Redesigning a minibinder for ferrous iron transport protein A

The target was ferrous iron transport protein A from Fervidicoccus, or possibly one domain of it: MKKLSEVAEGELVNVIEINGGDGLKQKLFRLGIMPGTEIKVIRNSIGPIIAEVRGVQIAIGRGMASKIIVIEKESFKKGMGDSKDYLSR

The starting design was a helical minibinder of 86 residues: SERQRVLDEILSVLRRRAAEAEGALRRALRFMIRWIEGAGRIPSLSPQAIRNLFQILHEGAREALIEAGASPETIAELDAVADELQ

Predicted structure:
Amino acid sequence: MKKLSEVAEGELVNVIEINGGDGLKQKLFRLGIMPGTEIKVIRNSIGPIIAEVRGVQIAIGRGMASKIIVIEKESFKKGMGDSKDYLSR
Amino acid sequence: SERQRVLDEILSVLRRRAAEAEGALRRALRFMIRWIEGAGRIPSLSPQAIRNLFQILHEGAREALIEAGASPETIAELDAVADELQ
């Protein structure tokens, strides 16, 4: 589990928690970001993070992104192994 | 604490169901156990964040089992775990 600001480009994540007050939560909610939301990190270098949320690319400031706790879907899928392996065992 | 009660609640159900399960279902439940145990070692995660993590893990496991061609009965067993925790 990590902050959205720490997610590598190209990764898919799900939001676990927003670590901030109601004002921050409302701002993120208006952008479509709440616990459970899937986010694809498009760019994460200098400046705002460019993320895809529900098919729309948005810019998320690094301060806000550092308060969004996520789980990476690739790490989650790797931990469960290849999908077909579950059936063969 | 509420946090510890949530952890204990989720883990007791997952562990019991994993002990009864075989194959892909057991592996999926054990995977979920590892993540919830990991969350328990992060003191800053709220009780609600742990419940949110469980929901995310359940949906991910469900998707993985469906993709692997798991039977409807296996999917129903996984879903029953989530229903038990509601």
């Amino acid at each position: 589990m990590k902050k959205l600001s720490e997610v590598a480009e190209g990764e898919l994540v799900n939001v676990i928690e927003i670590n901030g007050g109601d004002g921050l939560k409302q701002k993120l909610f208006r952008l479509g970001i709440m616990p459970g939301t899937e986010i694809k990190v498009i760019r994460n270098s200098i400046g705002p993070i460019i993320a895809e949320v529900r098919g729309v690319q948005i810019a998320i400031g690094r301060g806000m992104a550092s308060k969004i706790i996520v789980i990476e879907k690739e790490s989650f899928k790797k931990g469960m192994g290849d999908s077909k392996d579950y059936l063969s065992r | 604490s509420e946090r510890q009660r949530v952890l204990d609640e989720i883990l007791s159900v997952l562990r019991r169901r994993a002990a009864e399960a075989e194959g892909a279902l057991r592996r999926a439940l054990r995977f979920m156990i590892r993540w919830i145990e990991g969350a328990g070692r992060i003191p800053s995660l709220s009780p609600q964040a742990i419940r949110n993590l469980f929901q995310i893990l359940h949906e991910g496991a469900r998707e993985a089992l469906i993709e692997a061609g798991a039977s409807p009965e296996t999917i129903a067993e996984l879903d029953a775990v989530a229903d038990e925790l509601q």

The site on the target comprised a helical stretch (Lys73, Ser75, Phe76, Lys77, Gly79 and Met80), strand residues (Asn14 through Glu17, Gly36, Ile69 and Ile71), and the loop residues Met1 and Pro35. All structures and outcomes here were computed rather than measured, and real binding may differ.

Each variant was built on the best design so far, the incumbent, and compared with it. The starting design held that role first, although it could not be placed on the target with confidence.

The first variant carried p.Leu45Tyr, and its predicted affinity worsened. The substitution put a larger aromatic side chain into the binder loop between helices 2 and 3. Neither version had a dependable placement, so no contact could explain the decline.

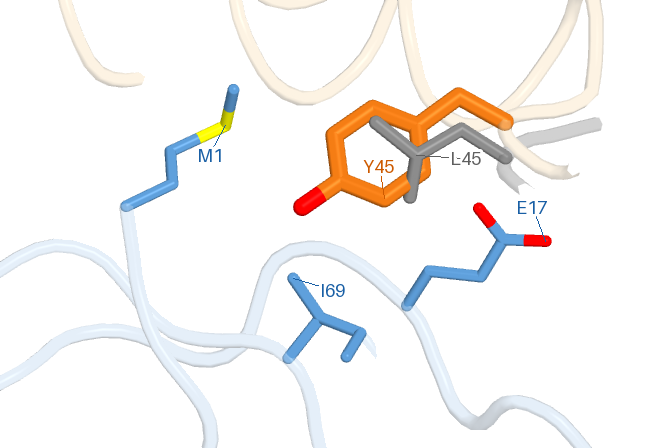
The p.Leu45Tyr substitution with target Met1, Glu17 and Ile69, showing the old side chain in gray, the new one in orange and target residues in blue. The close-ups each come from a single predicted structure, whose polar contacts are dashed; a bond that most other predictions lack is treated as absent in the text.

Next came p.Ala61Ser in helix 3, and the computed outcome was essentially no change. Serine adds only a hydroxyl to alanine. The model now rested this side chain against target Met80, but the contact brought no clear advantage, and Ala61 stayed.

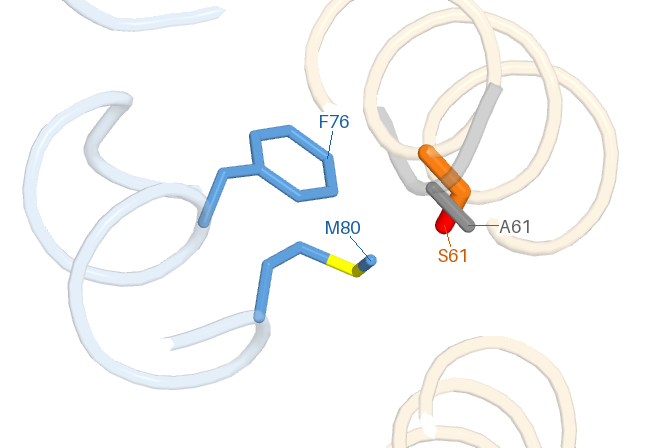
The p.Ala61Ser substitution with target Phe76 and Met80.

With p.Ile56Ala applied, binding was expected to weaken. This cut a branched hydrophobic side chain on helix 3 down to a methyl group. Losing nonpolar surface could have mattered, but the binding mode was uncertain both before and after.

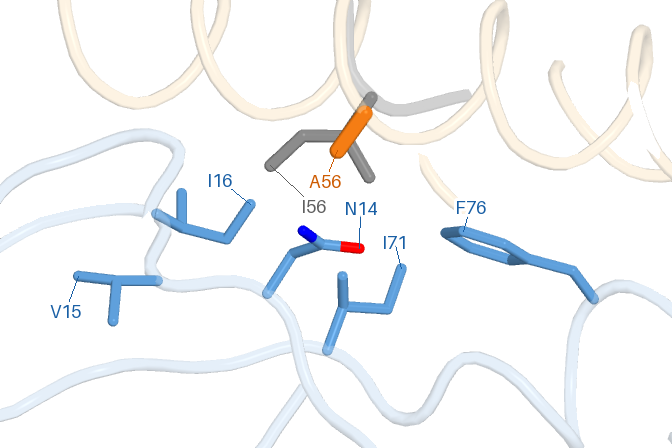
The p.Ile56Ala substitution with target Asn14, Val15, Ile16, Ile71 and Phe76.

What p.Ala49Asn and p.Asn52Gln did together was reduce predicted binding. Both lay early in helix 3, where one introduced an amide and the other lengthened an existing one. The complex remained poorly defined, and neither could be blamed individually.

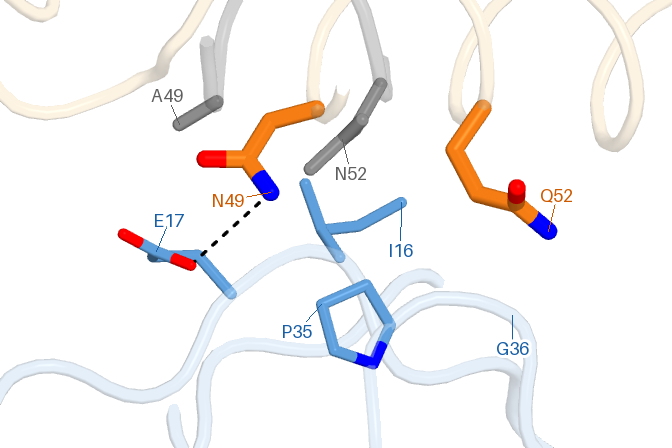
The p.Ala49Asn and p.Asn52Gln substitutions with target Ile16, Glu17, Pro35 and Gly36.

Engineering in p.Phe31Tyr and p.Leu57Ala made the binder a looser partner in the model. The pair added a hydroxyl to a ring on helix 2 and removed hydrophobic bulk from helix 3. Again there were no trustworthy contacts to interpret.

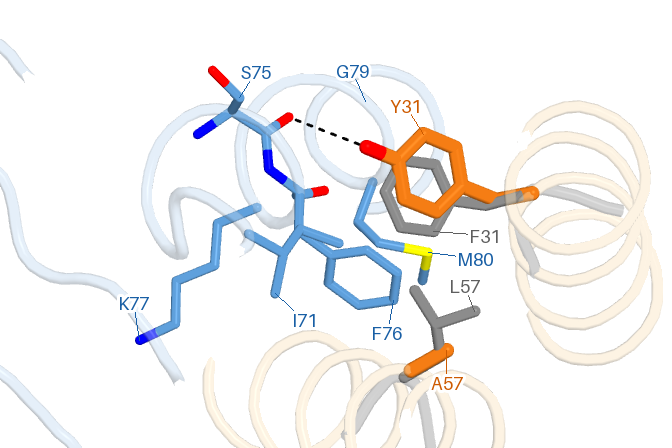
The p.Phe31Tyr and p.Leu57Ala substitutions with target Ile71, Phe76, Gly79 and Met80.

As for p.Ala28Ile with p.Gly69Ile, this variant was predicted to bind more loosely than the incumbent. Isoleucine added bulk to helix 2 and replaced a glycine in the loop after helix 3. Loop glycines often permit turns that branched residues resist, but without a settled complex that explanation was speculative.

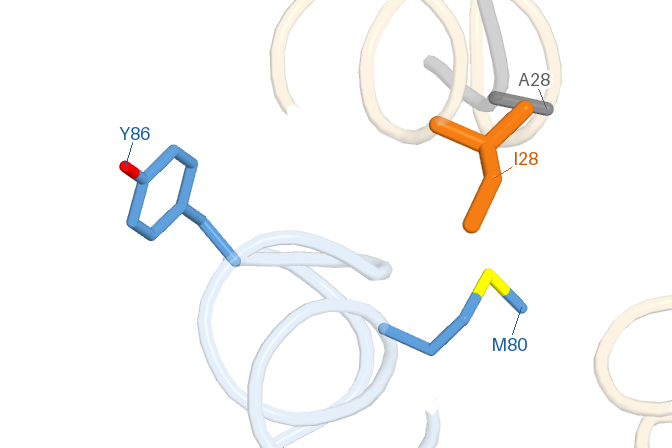
The p.Ala28Ile substitution with target Met80 and Tyr86.

The following variant carried p.Glu63Asp and p.Glu67Gly, and its computed affinity fell. One acidic side chain on helix 3 became shorter and another disappeared. Both replacements are less favorable in a helix than glutamate, though the uncertain placement left the cause open.

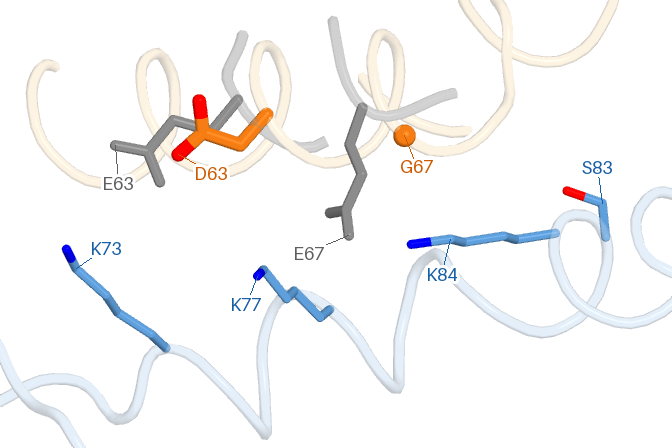
The p.Glu63Asp and p.Glu67Gly substitutions with target Lys73, Lys77, Ser83 and Lys84.

The binder then received p.Phe31Tyr and p.Ala61Pro, and the predicted outcome was a decline. Proline cannot donate the backbone hydrogen bond that helix 3 would normally use here. No reliable binding mode emerged, however, and its effect could not be separated from the tyrosine's.

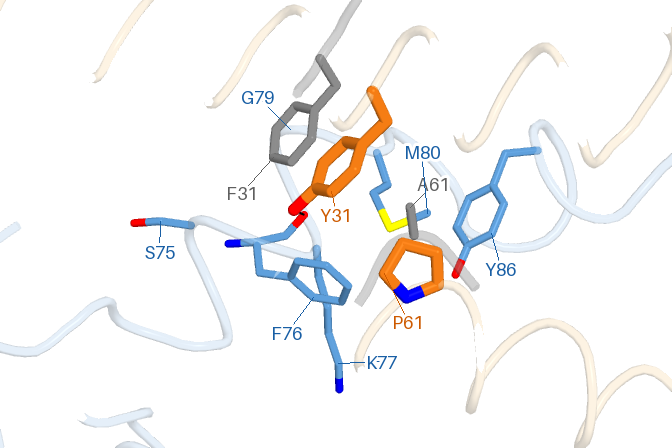
The p.Phe31Tyr and p.Ala61Pro substitutions with target Ser75, Phe76, Gly79 and Met80.

When p.Gly60Glu was applied, the interaction was expected to weaken. Glutamate generally suits a helix better than glycine, but placing this charged side chain in helix 3 left the docking unresolved. The starting design remained the incumbent.

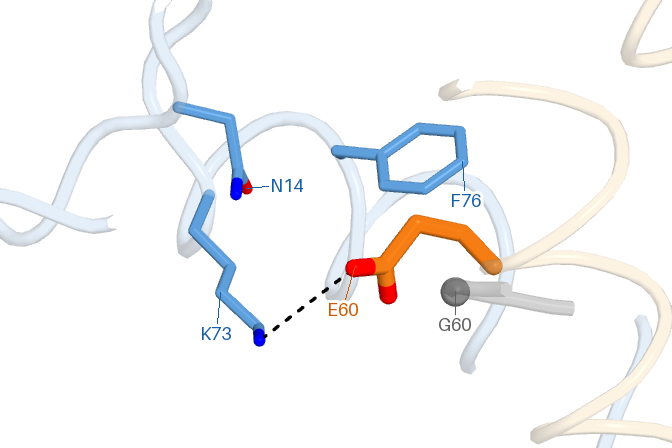
The p.Gly60Glu substitution with target Asn14, Lys73 and Phe76.

The effect of p.Ile42Arg with p.Gly60Ile was a large boost in predicted binding, and this variant became the incumbent. Where there had been no dependable placement, Arg42, in the loop after helix 2, now lay against target Met1, while Ile60 nestled against target Lys73, Phe76 and Lys77. Isoleucine plausibly supplied nonpolar surface for the aromatic ring and the hydrocarbon stems of the lysines, a job for which glycine and glutamate are poorly equipped. Because the substitutions arrived together, this variant alone could not divide the credit.

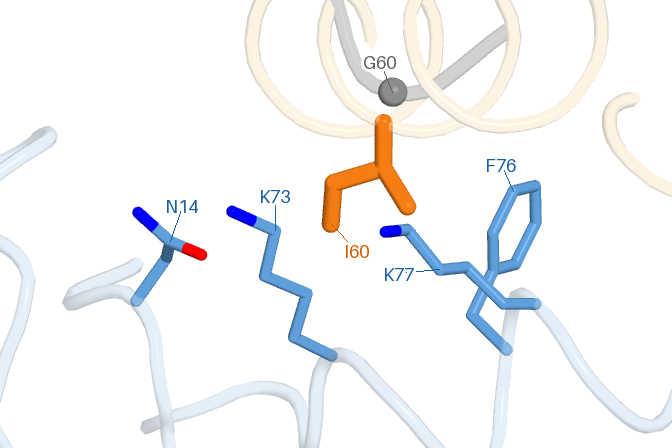
The p.Gly60Ile substitution with target Asn14, Lys73, Phe76 and Lys77.

Building p.Leu57Phe into the new incumbent gave a looser partner in the prediction. Leu57 on helix 3 had touched target Ile71 and Phe76, and phenylalanine reached the same residues, but binder Ala61 lost contact with Phe76. The rigid ring may have disturbed a fit that leucine already satisfied.

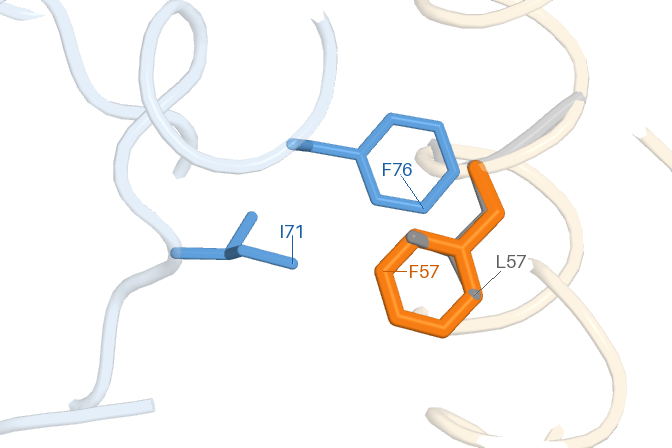
The p.Leu57Phe substitution with target Ile71 and Phe76.

With p.Glu63Arg, the binder was predicted to hold the target far more loosely. Glu63 had formed salt bridges with target Lys73 and Lys77, whereas arginine put a positive charge close to Lys73. Binder Ala64 also parted from Lys77, and a new contact between binder Arg27 and target Asp85 did not compensate. Exchanging attraction for repulsion was the likely cause.

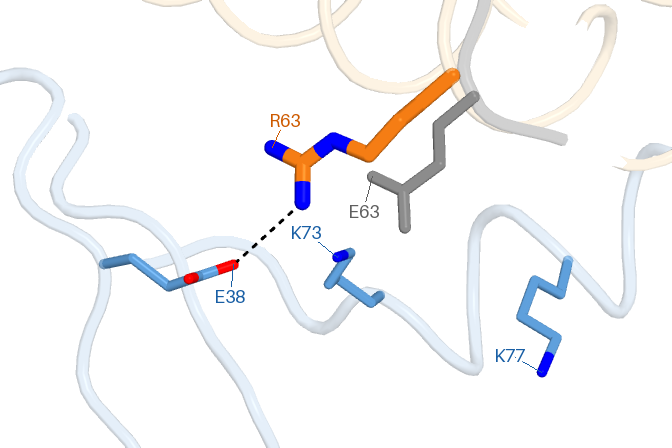
The p.Glu63Arg substitution with target Glu38, Lys73 and Lys77.

Another variant carried p.Ile60Thr and p.Ala61Gln, and predicted affinity dropped sharply. Ile60 had sat against target Lys73, Phe76 and Lys77, and Ala61 against Phe76 and Met80. With both made polar, the binder could no longer be placed confidently. This suggested that the middle of helix 3 needed a closely fitting nonpolar surface, without showing which substitution cost more.

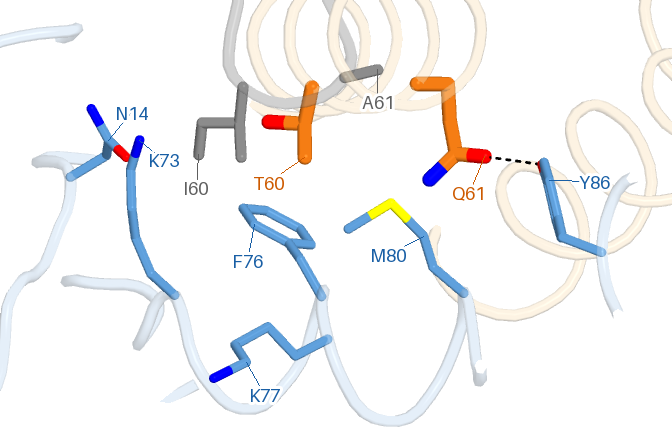
The p.Ile60Thr and p.Ala61Gln substitutions with target Lys73, Phe76, Lys77 and Met80.

Helix 2 was then changed by p.Phe31Val, and the computed outcome was an improvement, making this the incumbent. Valine touched target Phe76, Gly79 and Met80, just as phenylalanine had. Elsewhere, binder Trp35 gained a contact with target Ser75, while binder Glu63 stopped lying snugly against Lys77. The smaller side chain may have let helix 2 settle more comfortably on the target helix.

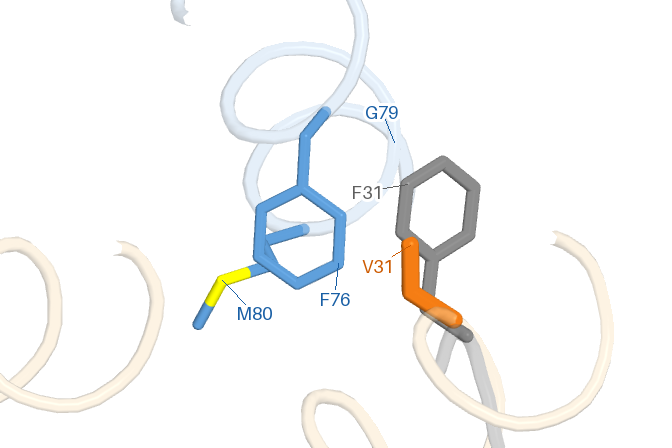
The p.Phe31Val substitution with target Phe76, Gly79 and Met80.

When p.Val31Ala was applied, binding was expected to strengthen, and alanine was carried forward. It kept the contacts with target Phe76 and Met80 but no longer reached Gly79, whose backbone instead accepted a hydrogen bond from binder Arg34. The progression from phenylalanine to valine to alanine suggested that space was tight here. Glycine leaves its backbone exposed, and less bulk beside it may have allowed the arginine to approach.

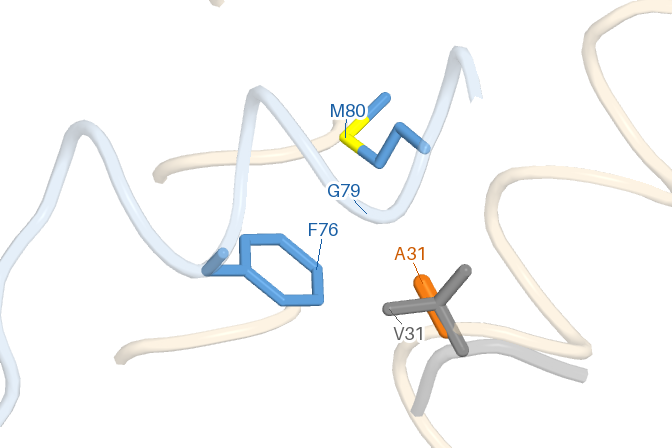
The p.Val31Ala substitution with target Phe76, Gly79 and Met80.

What p.Ala61Lys did was greatly reduce predicted binding. Alanine had fitted against target Phe76 and Met80. Lysine kept Phe76 and hydrogen-bonded to its backbone, but it lost Met80 and the binder shifted. Binder Glu63 gained close contact and a salt bridge with target Lys77, yet helix 2 paid for the move: Ala31 left Met80, Met32 left Phe76, and Arg34 lost its bond to Gly79. A long, charged side chain apparently did not fit this nonpolar spot.

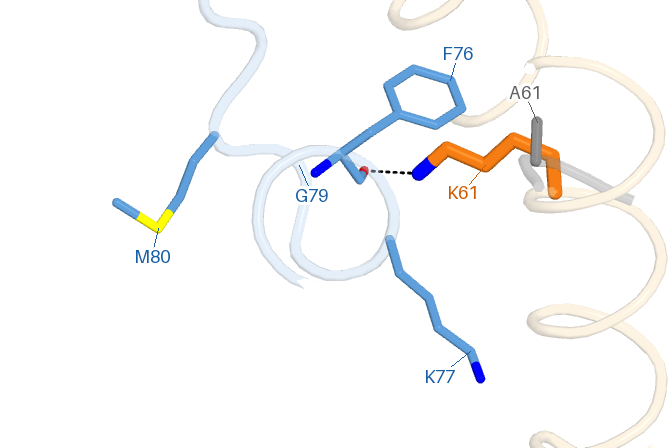
The p.Ala61Lys substitution with target Phe76, Lys77, Gly79 and Met80.

Engineering in p.Ser46Asn left the binder a roughly unchanged partner in the model. Ser46, in the loop before helix 3, had hydrogen-bonded to target Glu17, which asparagine only grazed. That bond seemed to contribute little, perhaps because water competes well for such groups. The incumbent kept its serine.

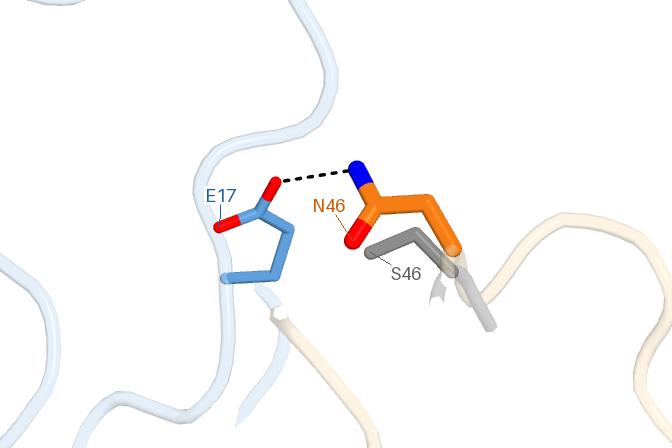
The p.Ser46Asn substitution with target Glu17.

As for p.Met32Tyr with p.Ala61Met, the variant was predicted to bind far more loosely. Each larger residue kept its predecessor's partners, target Phe76 for position 32, and Phe76 and Met80 for position 61. Nearby, though, binder Leu57 lost target Ile71, and binder Ala64 and Leu65 both lost Met80. A new hydrogen bond from binder Arg27 to the backbone of target Tyr86 did not make up for this. Added bulk probably pushed helix 3 away, although either substitution could have been responsible.

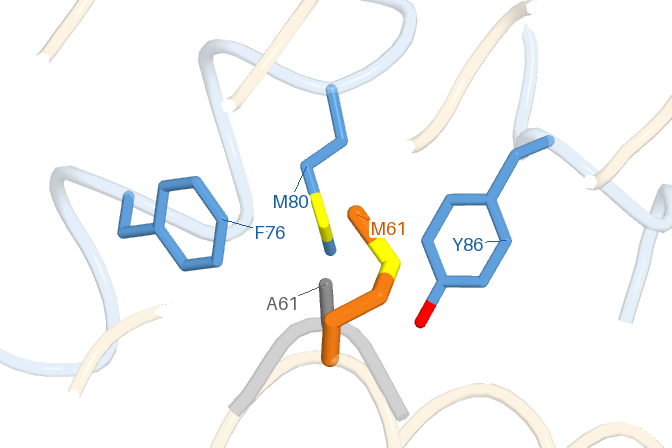
The p.Ala61Met substitution with target Phe76, Met80 and Tyr86.

A variant carrying p.Arg42Ala had about the same predicted affinity as the incumbent, which stayed. Arg42 had leaned on target Met1 and hydrogen-bonded to its backbone, while alanine made no lasting contact. The arginine therefore seemed dispensable. That pointed toward Ile60 as the main source of the earlier paired gain, though a benefit from removing Ile42 could not be excluded.

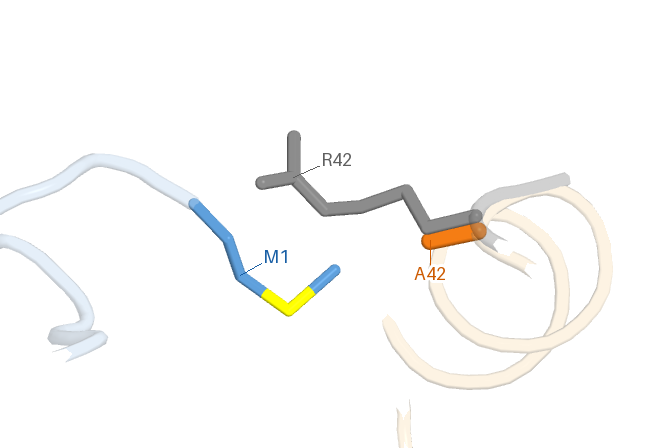
The p.Arg42Ala substitution with target Met1.

The best design overall combined p.Phe31Ala, p.Ile42Arg and p.Gly60Ile. It had a confidently modelled interface and was predicted to bind far better than the starting design.

Its sequence was: SERQRVLDEILSVLRRRAAEAEGALRRALRAMIRWIEGAGRRPSLSPQAIRNLFQILHEIAREALIEAGASPETIAELDAVADELQ

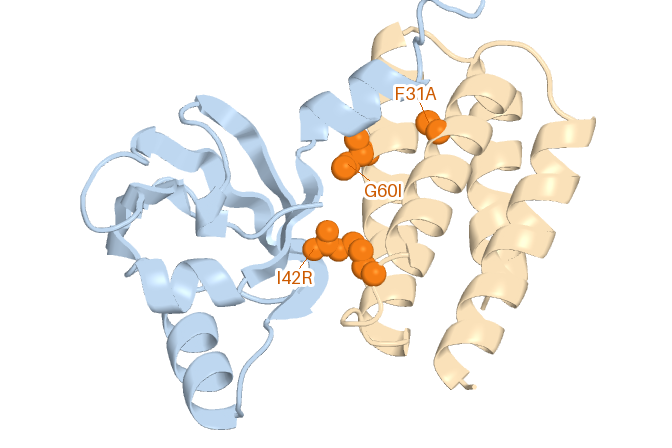
The whole final complex, with the target in pale blue, the binder in pale orange and side chains that differ from the start as orange spheres.

Taken together, the predictions favored a closely fitted nonpolar surface around target Phe76 and Met80. Binder Ala31, Met32, Trp35, Leu57, Ile60 and Ala61 surrounded Phe76, while Ala31, Ala61, Ala64 and Leu65 met Met80. Position 60 appeared to need a substantial hydrophobic side chain such as isoleucine. Positions 31 and 61 suited small ones such as alanine, and position 57 preferred leucine to phenylalanine.

Beside that patch, the models favored acidic residues facing the target's lysines, with binder Glu63 paired to Lys73 and Glu67 to Lys77, though only Glu63 was tested alone. Binder Leu53 and Ile56 extended the nonpolar contact to target Ile16, and binder Arg34 and Asn52 hydrogen-bonded to the backbone of target Gly79 and Ile16, respectively. The side-chain contacts of loop positions 42 and 46 seemed optional. The things to avoid, according to the predictions, were positive charge at position 63, a long or charged residue at 61, a polar residue at 60, and extra bulk at 31 or 57.